The target is a tRNA methyltransferase from Pontibacillus.

Target sequence: MKKVISQVVKQKIRNLSVHDLLEQSREFNVPLTKSQATEIVAFLKNSNLNPLDEKDRMKALKKLAQITDPKTAQKVNKIFQEMIKENGLSHWF

Starting nanobody (VHH), numbered sequentially along the chain: QLQLVESGGGLVQPGGSLRLSCAASGFSIQFYAMAWVRQPHGKGLEYIATIGALVDMTWYSDSVKGRFTISRDNAKNTLYLQMNSLKPEDTAMYYCARLRLVRGLSSITYKGQGTQVTVSS

Co-folded model of the target and the binder:
Amino acid sequence: MKKVISQVVKQKIRNLSVHDLLEQSREFNVPLTKSQATEIVAFLKNSNLNPLDEKDRMKALKKLAQITDPKTAQKVNKIFQEMIKENGLSHWF
Amino acid sequence: QLQLVESGGGLVQPGGSLRLSCAASGFSIQFYAMAWVRQPHGKGLEYIATIGALVDMTWYSDSVKGRFTISRDNAKNTLYLQMNSLKPEDTAMYYCARLRLVRGLSSITYKGQGTQVTVSS
């Protein structure tokens, strides 16, 4: 189960475009510049990380804070936690 | 210019089946929680099925569980509702909806114009 869900999330990351990320940023009121969104997408696609894995998630949040700022990374982490709760996955984190 | 366009409604006898489609444009449905909601004439909106944003985890209301199936085809950017064993109480306008990552009905950010489903003899 956890391996299957991890594969689905990785596939969504591989399908993620800069436009998709910018639309998500507006939806959740996490403002990103096009330059920032471009860097984030490039990092996600090149790193092959599993955001369901705690170590990989911490690496991603550190990179996000470097590209943007620590407050933005904290907000994104909270949104991720709510997304996991909505999908009934909170017991895996 | 986000759009959700429902189709596939119509008149069907009790016990029949229909498949509803929702073509999305302006955004990729694979990154959003999506829902089918319905509104019987003169009544409020009812959530009947949802599909999750991170994974395709589904939820169904008790009124449709076991009869209806939500699915999506990300390549076609289309959401589906397979409706089997239809009953007269399923008669309603059916809407496709995009959800924000927040629980409950207040999470609808976009809703289509709907497609009518009428179940009668």

Nothing here has been assayed: all structures and effects on binding are a model's predictions.

Problem: Is the interaction with the target likely to be reinforced by the binder mutation G52L?

Solution: No, it is predicted to be undermined. Gly52 only grazes the target's Asn87, and with leucine there the binder cannot be placed reliably. A bulky side chain may simply lack room. The starting design remains the running best.

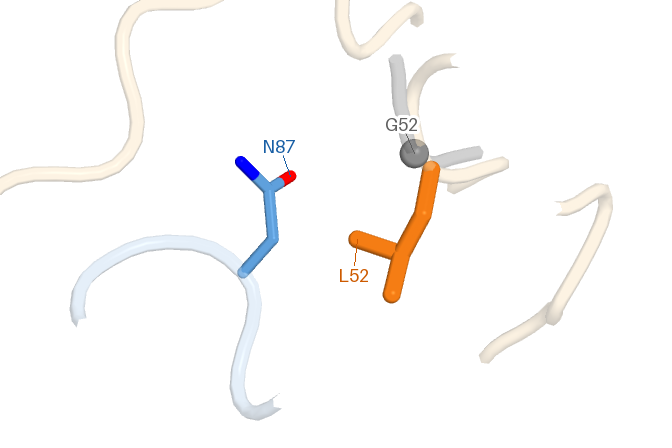
G52L beside target Asn87, with the old residue in gray, the new in orange and the target in blue. Each close-up shows one of several predicted models, with close polar atoms joined by dashes; the description keeps to bonds found in a majority of the models.

Problem: Is the L54W variant worth pursuing for binding?

Solution: No, it is expected to bind worse. Leu54 rests against the target's Met83 and Ile84, a hydrophobic patch on a helix. Tryptophan yields no trustworthy complex, perhaps because its rigid double ring is too large for the spot.

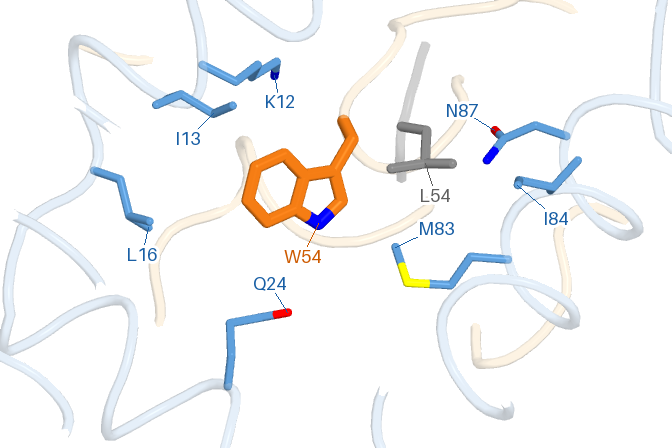
L54W among target residues including Lys12, Met83, Ile84 and Asn87.

Problem: Which tag fits the L54I variant: better, worse or tie?

Solution: Better, by prediction. Ile54 keeps the target's Met83 and Ile84 and also reaches its Leu89, so different branching at the same size may suit the patch in this design. Elsewhere, the backbones of binder Arg103 and Gly104 gain hydrogen bonds to target Glu86, while binder Leu101 leaves Met83. L54I is carried forward.

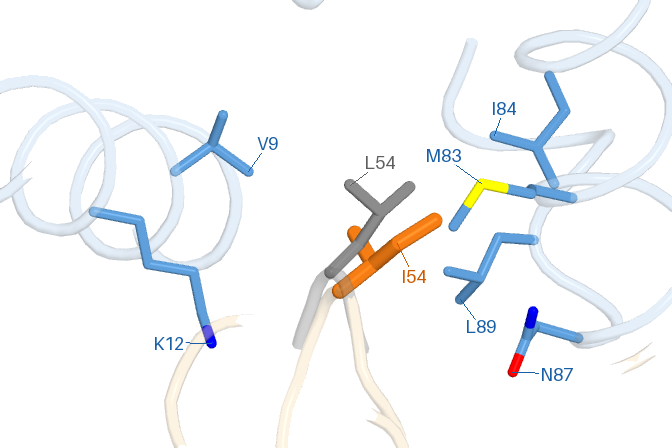
L54I with target Met83, Ile84, Asn87 and Leu89.

Problem: Do A53E and L99M together make a better binder, a worse binder or an equivalent one?

Solution: A better binder, as modelled. Glu53 retains alanine's backbone hydrogen bond to target Lys12, and its longer side chain lies against target Met83. Met99, like the leucine before it, hardly meets target Glu27, although binder Thr109 now touches and hydrogen bonds to that residue. This trial cannot divide the credit, and both mutations join the running best.

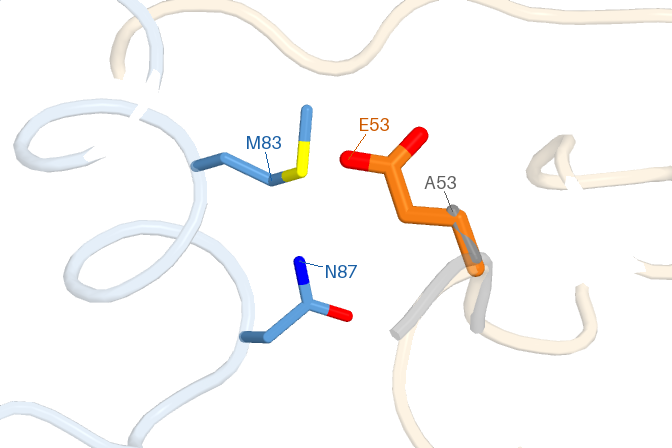
A53E with target Met83 and Asn87.

Problem: For binding to the target, is the I54F variant an upgrade or a downgrade?

Solution: A predicted downgrade. Ile54 by now contacts the target's Met83, Ile84, Asn87 and Leu89. Phenylalanine keeps only Leu89 and meets target Val9 and Phe93 instead, suggesting that the ring does not fit where the smaller side chain sits. Binder Arg103 gains a salt bridge to target Glu82, but binder Thr109 loses its hydrogen bond to target Glu27.

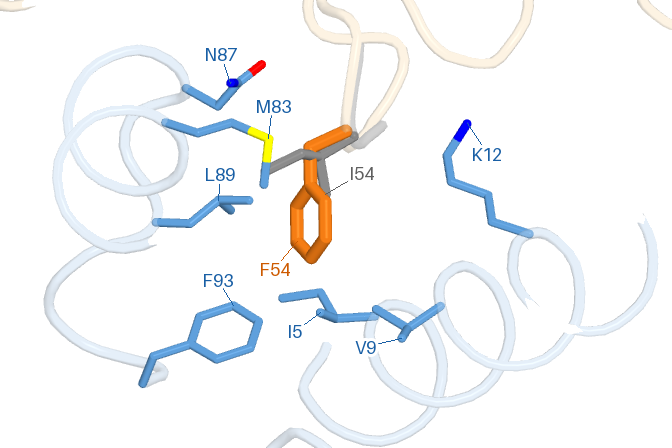
I54F among target residues including Val9, Met83, Leu89 and Phe93.

Problem: Is the G52S variant worse at binding than the running best?

Solution: No, it is computed to be better. Where glycine just brushes target Asn87, serine hydrogen bonds to it. The backbone of binder Ile54 also gains a bond to Asn87, though its contact with target Ile84 goes. A small hydroxyl side chain seems to satisfy the asparagine's amide without leucine's bulk. G52S is kept.

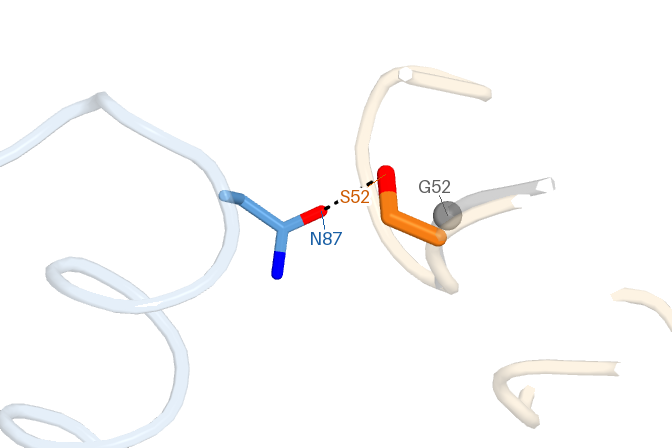
G52S beside target Asn87.

Problem: Is L101F likely to reinforce the interaction with the target?

Solution: Yes, the prediction is a reinforced interaction. In the binder's third binding loop, Leu101 leans only on target Glu86, whereas Phe101 also reaches the target's Phe28, Ile79 and Glu82. The broad ring probably covers more nonpolar surface across these helices. Binder Val102 also settles against Glu86, while binder Arg103 comes near the like-charged target Lys85. L101F enters the running best.

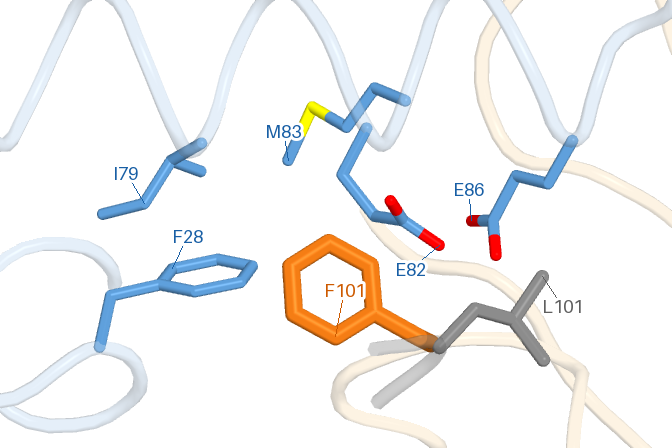
L101F with target Phe28, Ile79, Glu82, Met83 and Glu86.

Problem: Is the E53G variant worth pursuing for binding?

Solution: No, it is predicted to bind far worse. In the running best, Glu53 touches target Met83 and hydrogen bonds to target Asn87, which apparently outweighs sitting near the target's negative Glu86. Glycine retains only the backbone bond to target Lys12. Binder Ile54 and Val55 also lose their backbone bonds to Asn87, and Val55 picks up target Ile5 and Val8, as though the loop has shifted.

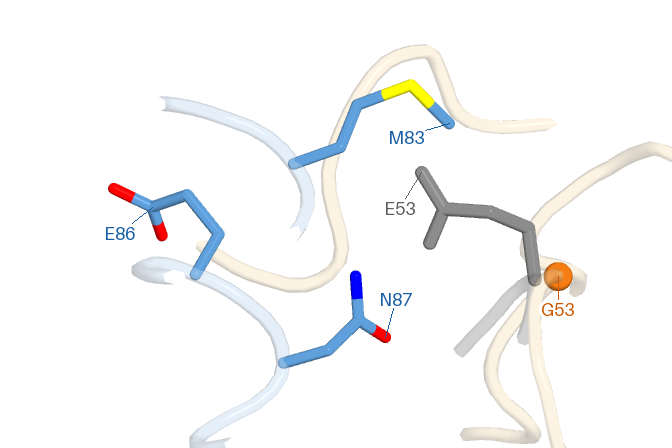
E53G with target Met83, Glu86 and Asn87.

Problem: Should the V55E variant be tagged better, worse or tie?

Solution: Worse, by a wide predicted margin. Val55 sits against the target's Asn87 and Leu89 and bonds to Asn87 through its backbone. The glutamate variant has no dependable bound structure, so the cost of putting a charge beside a leucine is only a plausible explanation.

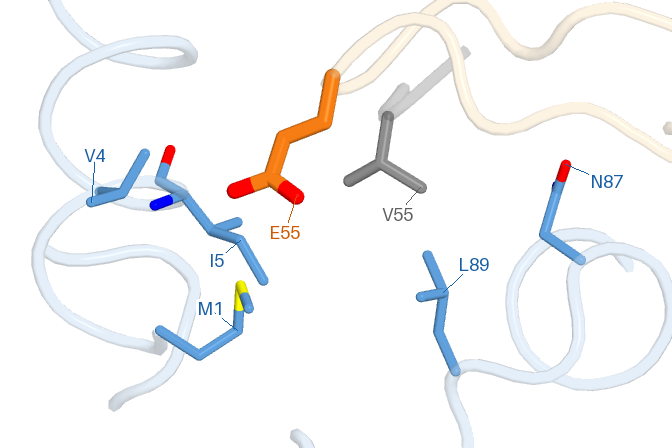
V55E among target residues including Ile5, Asn87 and Leu89.

Problem: Does R98K give a better binder, a worse binder or an equivalent one?

Solution: A far worse binder, according to the model. Both arginine and lysine form salt bridges with the target's Glu23 and Glu27, but lysine also lies near the positive target Arg26. Binder Ile54 and Val55 lose their backbone bonds to target Asn87, although binder Glu53 is no longer close to target Glu86. Charge alone seems insufficient; arginine's flat, multi-donor tip may help set the binder's orientation.

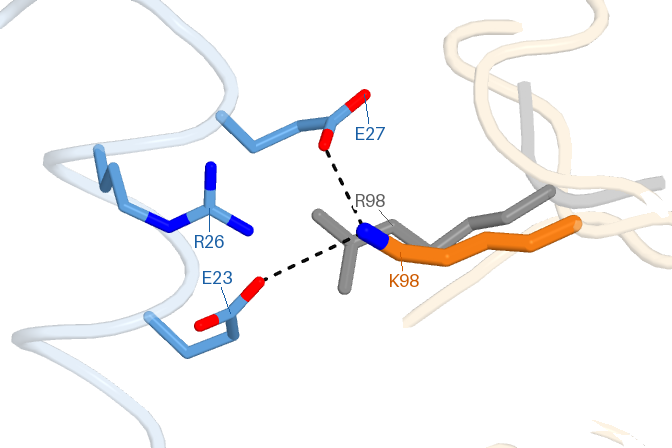
R98K with target Glu23, Arg26 and Glu27.

Problem: Is the F31L variant an upgrade or a downgrade for binding?

Solution: A large computed downgrade. Phe31, in the binder's first binding loop, nestles among the target's Lys12, Asn15, Leu16 and Asp20, with a backbone hydrogen bond to its Gln24. With leucine, no convincing arrangement emerges. Hydrophobicity without the ring's size and flatness appears not to be enough.

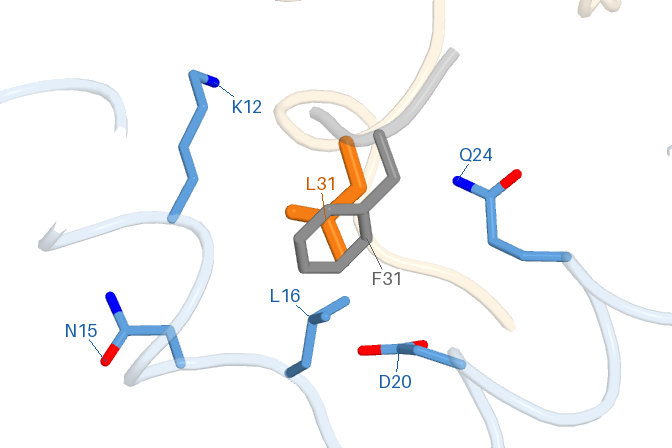
F31L with target Lys12, Asn15, Leu16, Asp20 and Gln24.

Problem: Is the I54L variant worse at binding than the running best?

Solution: No, their predicted binding is comparable. Leucine gives up target Leu89 but keeps the target's Met83 and Asn87, including the backbone bond to the latter. Isoleucine's earlier advantage may therefore depend on the surrounding residues, which have since changed. The running best keeps Ile54.

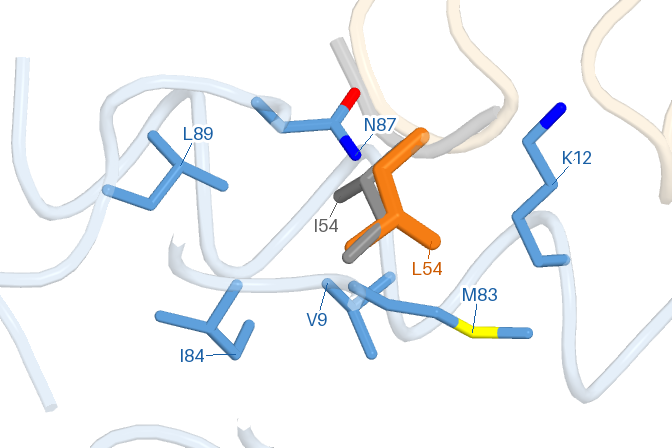
I54L with target Met83, Ile84, Asn87 and Leu89.

Problem: Is the interaction likely to be reinforced by F31N?

Solution: No, it is expected to be badly undermined. Asparagine is small and polar, and presumably cannot replace the ring lying across the target's Lys12, Asn15, Leu16 and Asp20. The variant's position on the target is too uncertain to read new contacts from.

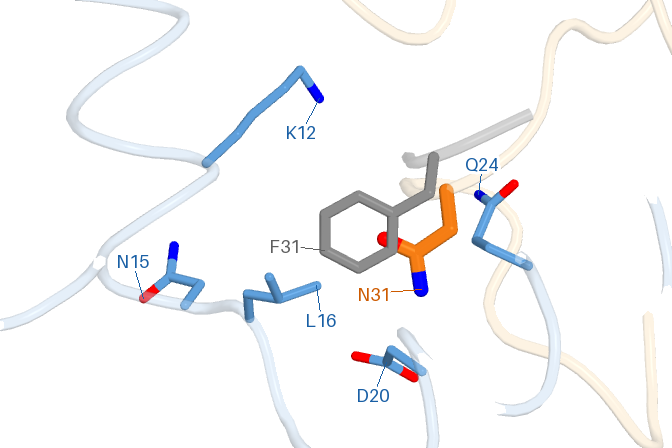
F31N with target Lys12, Asn15, Leu16, Asp20 and Gln24.

Problem: Is the variant carrying E53A and F101G worth pursuing for binding?

Solution: No, its modelled binding is far worse. The pair removes both the glutamate that engages target Met83 and Asn87 and the ring that spans target Phe28, Ile79, Glu82 and Glu86. No reliable complex results, and the share due to each mutation is unknown.

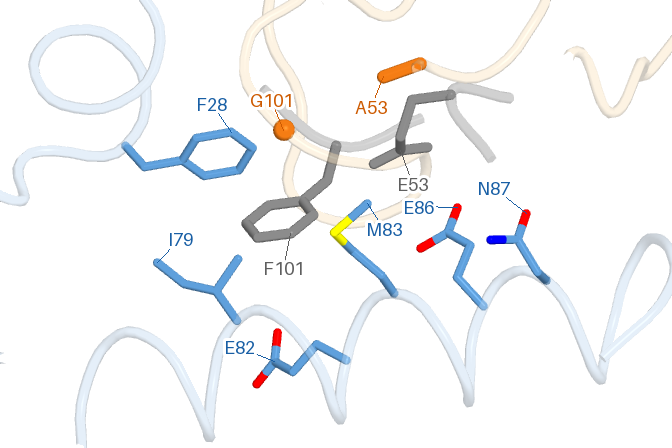
F101G and E53A with target Phe28, Ile79, Glu82, Met83, Glu86 and Asn87.

Problem: Which tag suits the S28G variant: better, worse or tie?

Solution: A predicted tie. Binder Ser28 hydrogen bonds to target Asp20, which glycine scarcely reaches, and binder Phe101 also slips off target Ile79. The hydrogen bond may be worth little because water can take its place. The running best is unchanged.

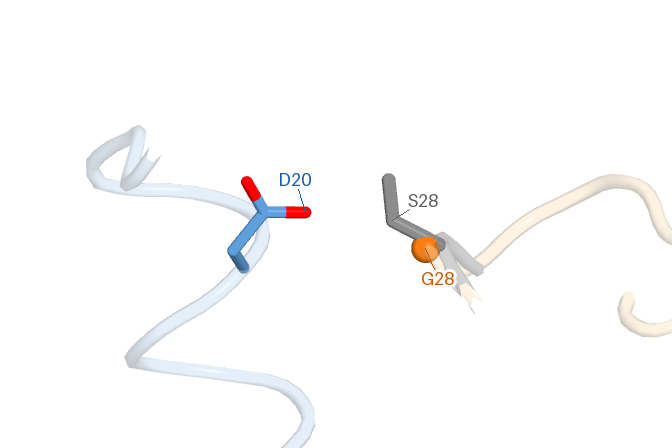
S28G beside target Asp20.

Problem: With G26T and M57T together, is the binder better, worse or equivalent?

Solution: Equivalent, as computed. Binder Gly26 makes a backbone hydrogen bond to target His19, which Thr26 merely skims. Met57 lies on the target's Asn87 and Gly88, whereas Thr57 hydrogen bonds to the Asn87 backbone. Binder Arg103 also moves away from target Lys85. These changes may cancel or may each be minor, and neither mutation is kept.

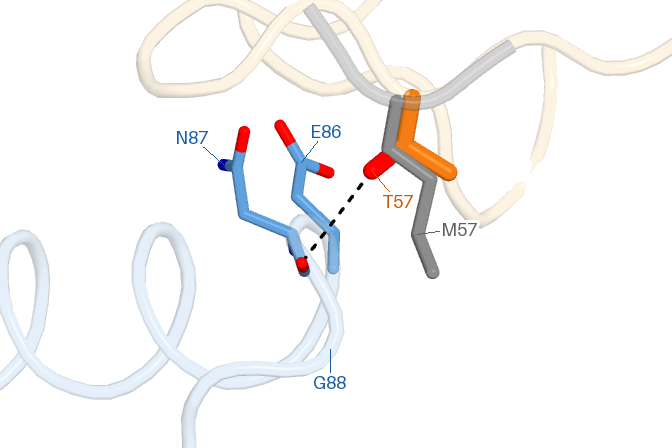
M57T with target Glu86, Asn87 and Gly88.

Problem: For binding to the target, is E53I an upgrade or a downgrade?

Solution: A steep predicted downgrade. Isoleucine preserves the contact with target Met83 and the backbone bond to target Lys12, even adding packing there, but its side chain cannot hydrogen bond to target Asn87. Binder Ser52 and Ile54 lose their bonds to Asn87 too, and Ile54 leaves Met83. A new salt bridge from binder Arg100 to target Glu27 does not compensate. As with glycine, the likely cost is the disrupted network around Asn87.

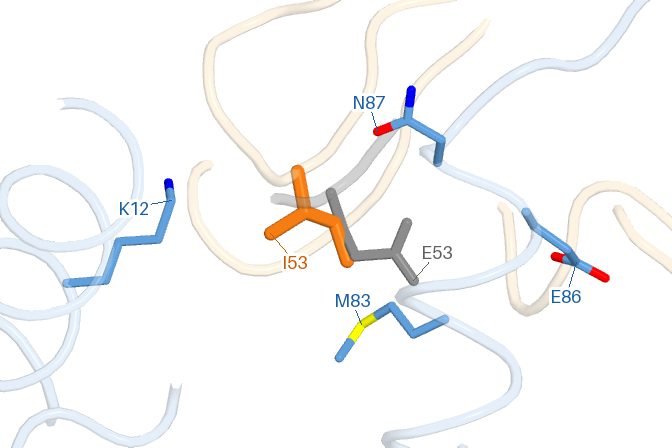
E53I with target Lys12, Met83, Glu86 and Asn87.

Problem: Is the S52L variant worse at binding than the running best?

Solution: Yes, it is predicted to be much worse. The hydroxyl that bonds to target Asn87 is gone, and the model cannot settle on a binding mode. Since leucine also loses to glycine here, crowding probably adds to the cost of the missing bond.

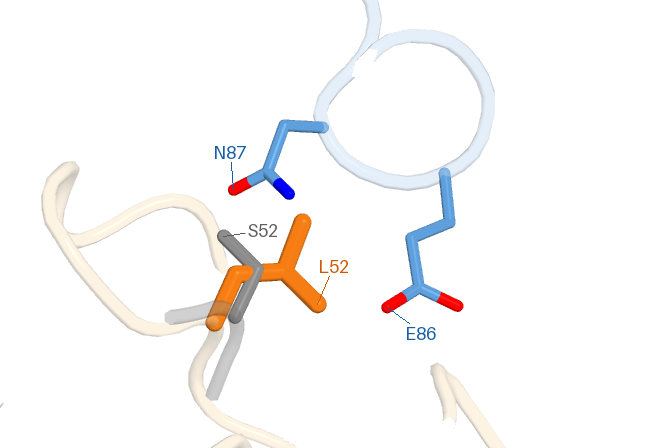
S52L laid onto the earlier design's pose, with target Glu86 and Asn87.

Problem: Is F31E likely to reinforce the interaction with the target?

Solution: No, it is expected to undermine it severely, and no credible bound structure appears. Glutamate removes the ring that rests on target Lys12, Asn15, Leu16 and Asp20, and could repel Asp20. Because uncharged leucine and asparagine also fare badly, losing the ring is the likelier common cause.

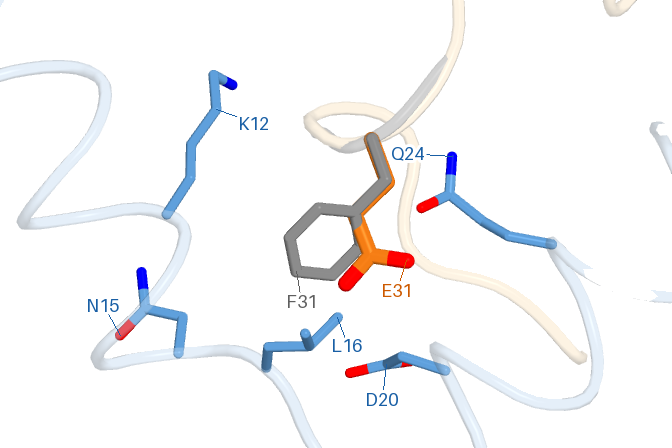
F31E laid onto the earlier design's pose, with target Lys12, Asn15, Leu16, Asp20 and Gln24.

The best design overall carries G52S, A53E, L54I, L99M and L101F. It is predicted to bind far better than the start, and its interface is modelled with confidence.

Final sequence: QLQLVESGGGLVQPGGSLRLSCAASGFSIQFYAMAWVRQPHGKGLEYIATISEIVDMTWYSDSVKGRFTISRDNAKNTLYLQMNSLKPEDTAMYYCARMRFVRGLSSITYKGQGTQVTVSS

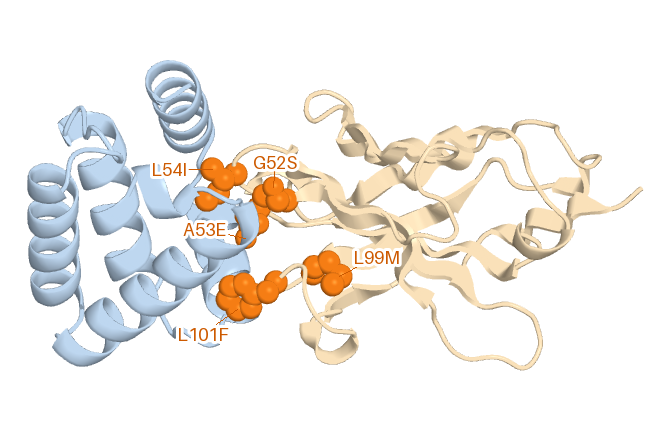
The final complex, with the target in pale blue, the binder in pale orange and the side chains that differ from the start as orange spheres.

For this target, the predictions favor a binder with two aromatic anchors: Phe31 against the target's Lys12, Asn15, Leu16 and Asp20, and Phe101 against its Phe28, Ile79, Glu82 and Glu86. They also favor arginine at binder position 98, facing the target's acidic Glu23 and Glu27.

Around target Asn87, they favor hydrogen bonds from the binder's small Ser52, its longer Glu53 and the backbone at 54 and 55. Those last positions suit modest aliphatic side chains, isoleucine or leucine at 54 and valine at 55, near the target's Met83 and Leu89. Binder position 28 appears more forgiving, as do 26 and 57 when changed together.

The changes to avoid in the binder, by these predictions, are bulk at 52, glycine or isoleucine at 53, aromatic rings at 54, a negative charge at 55, lysine at 98 and loss of the ring at 31.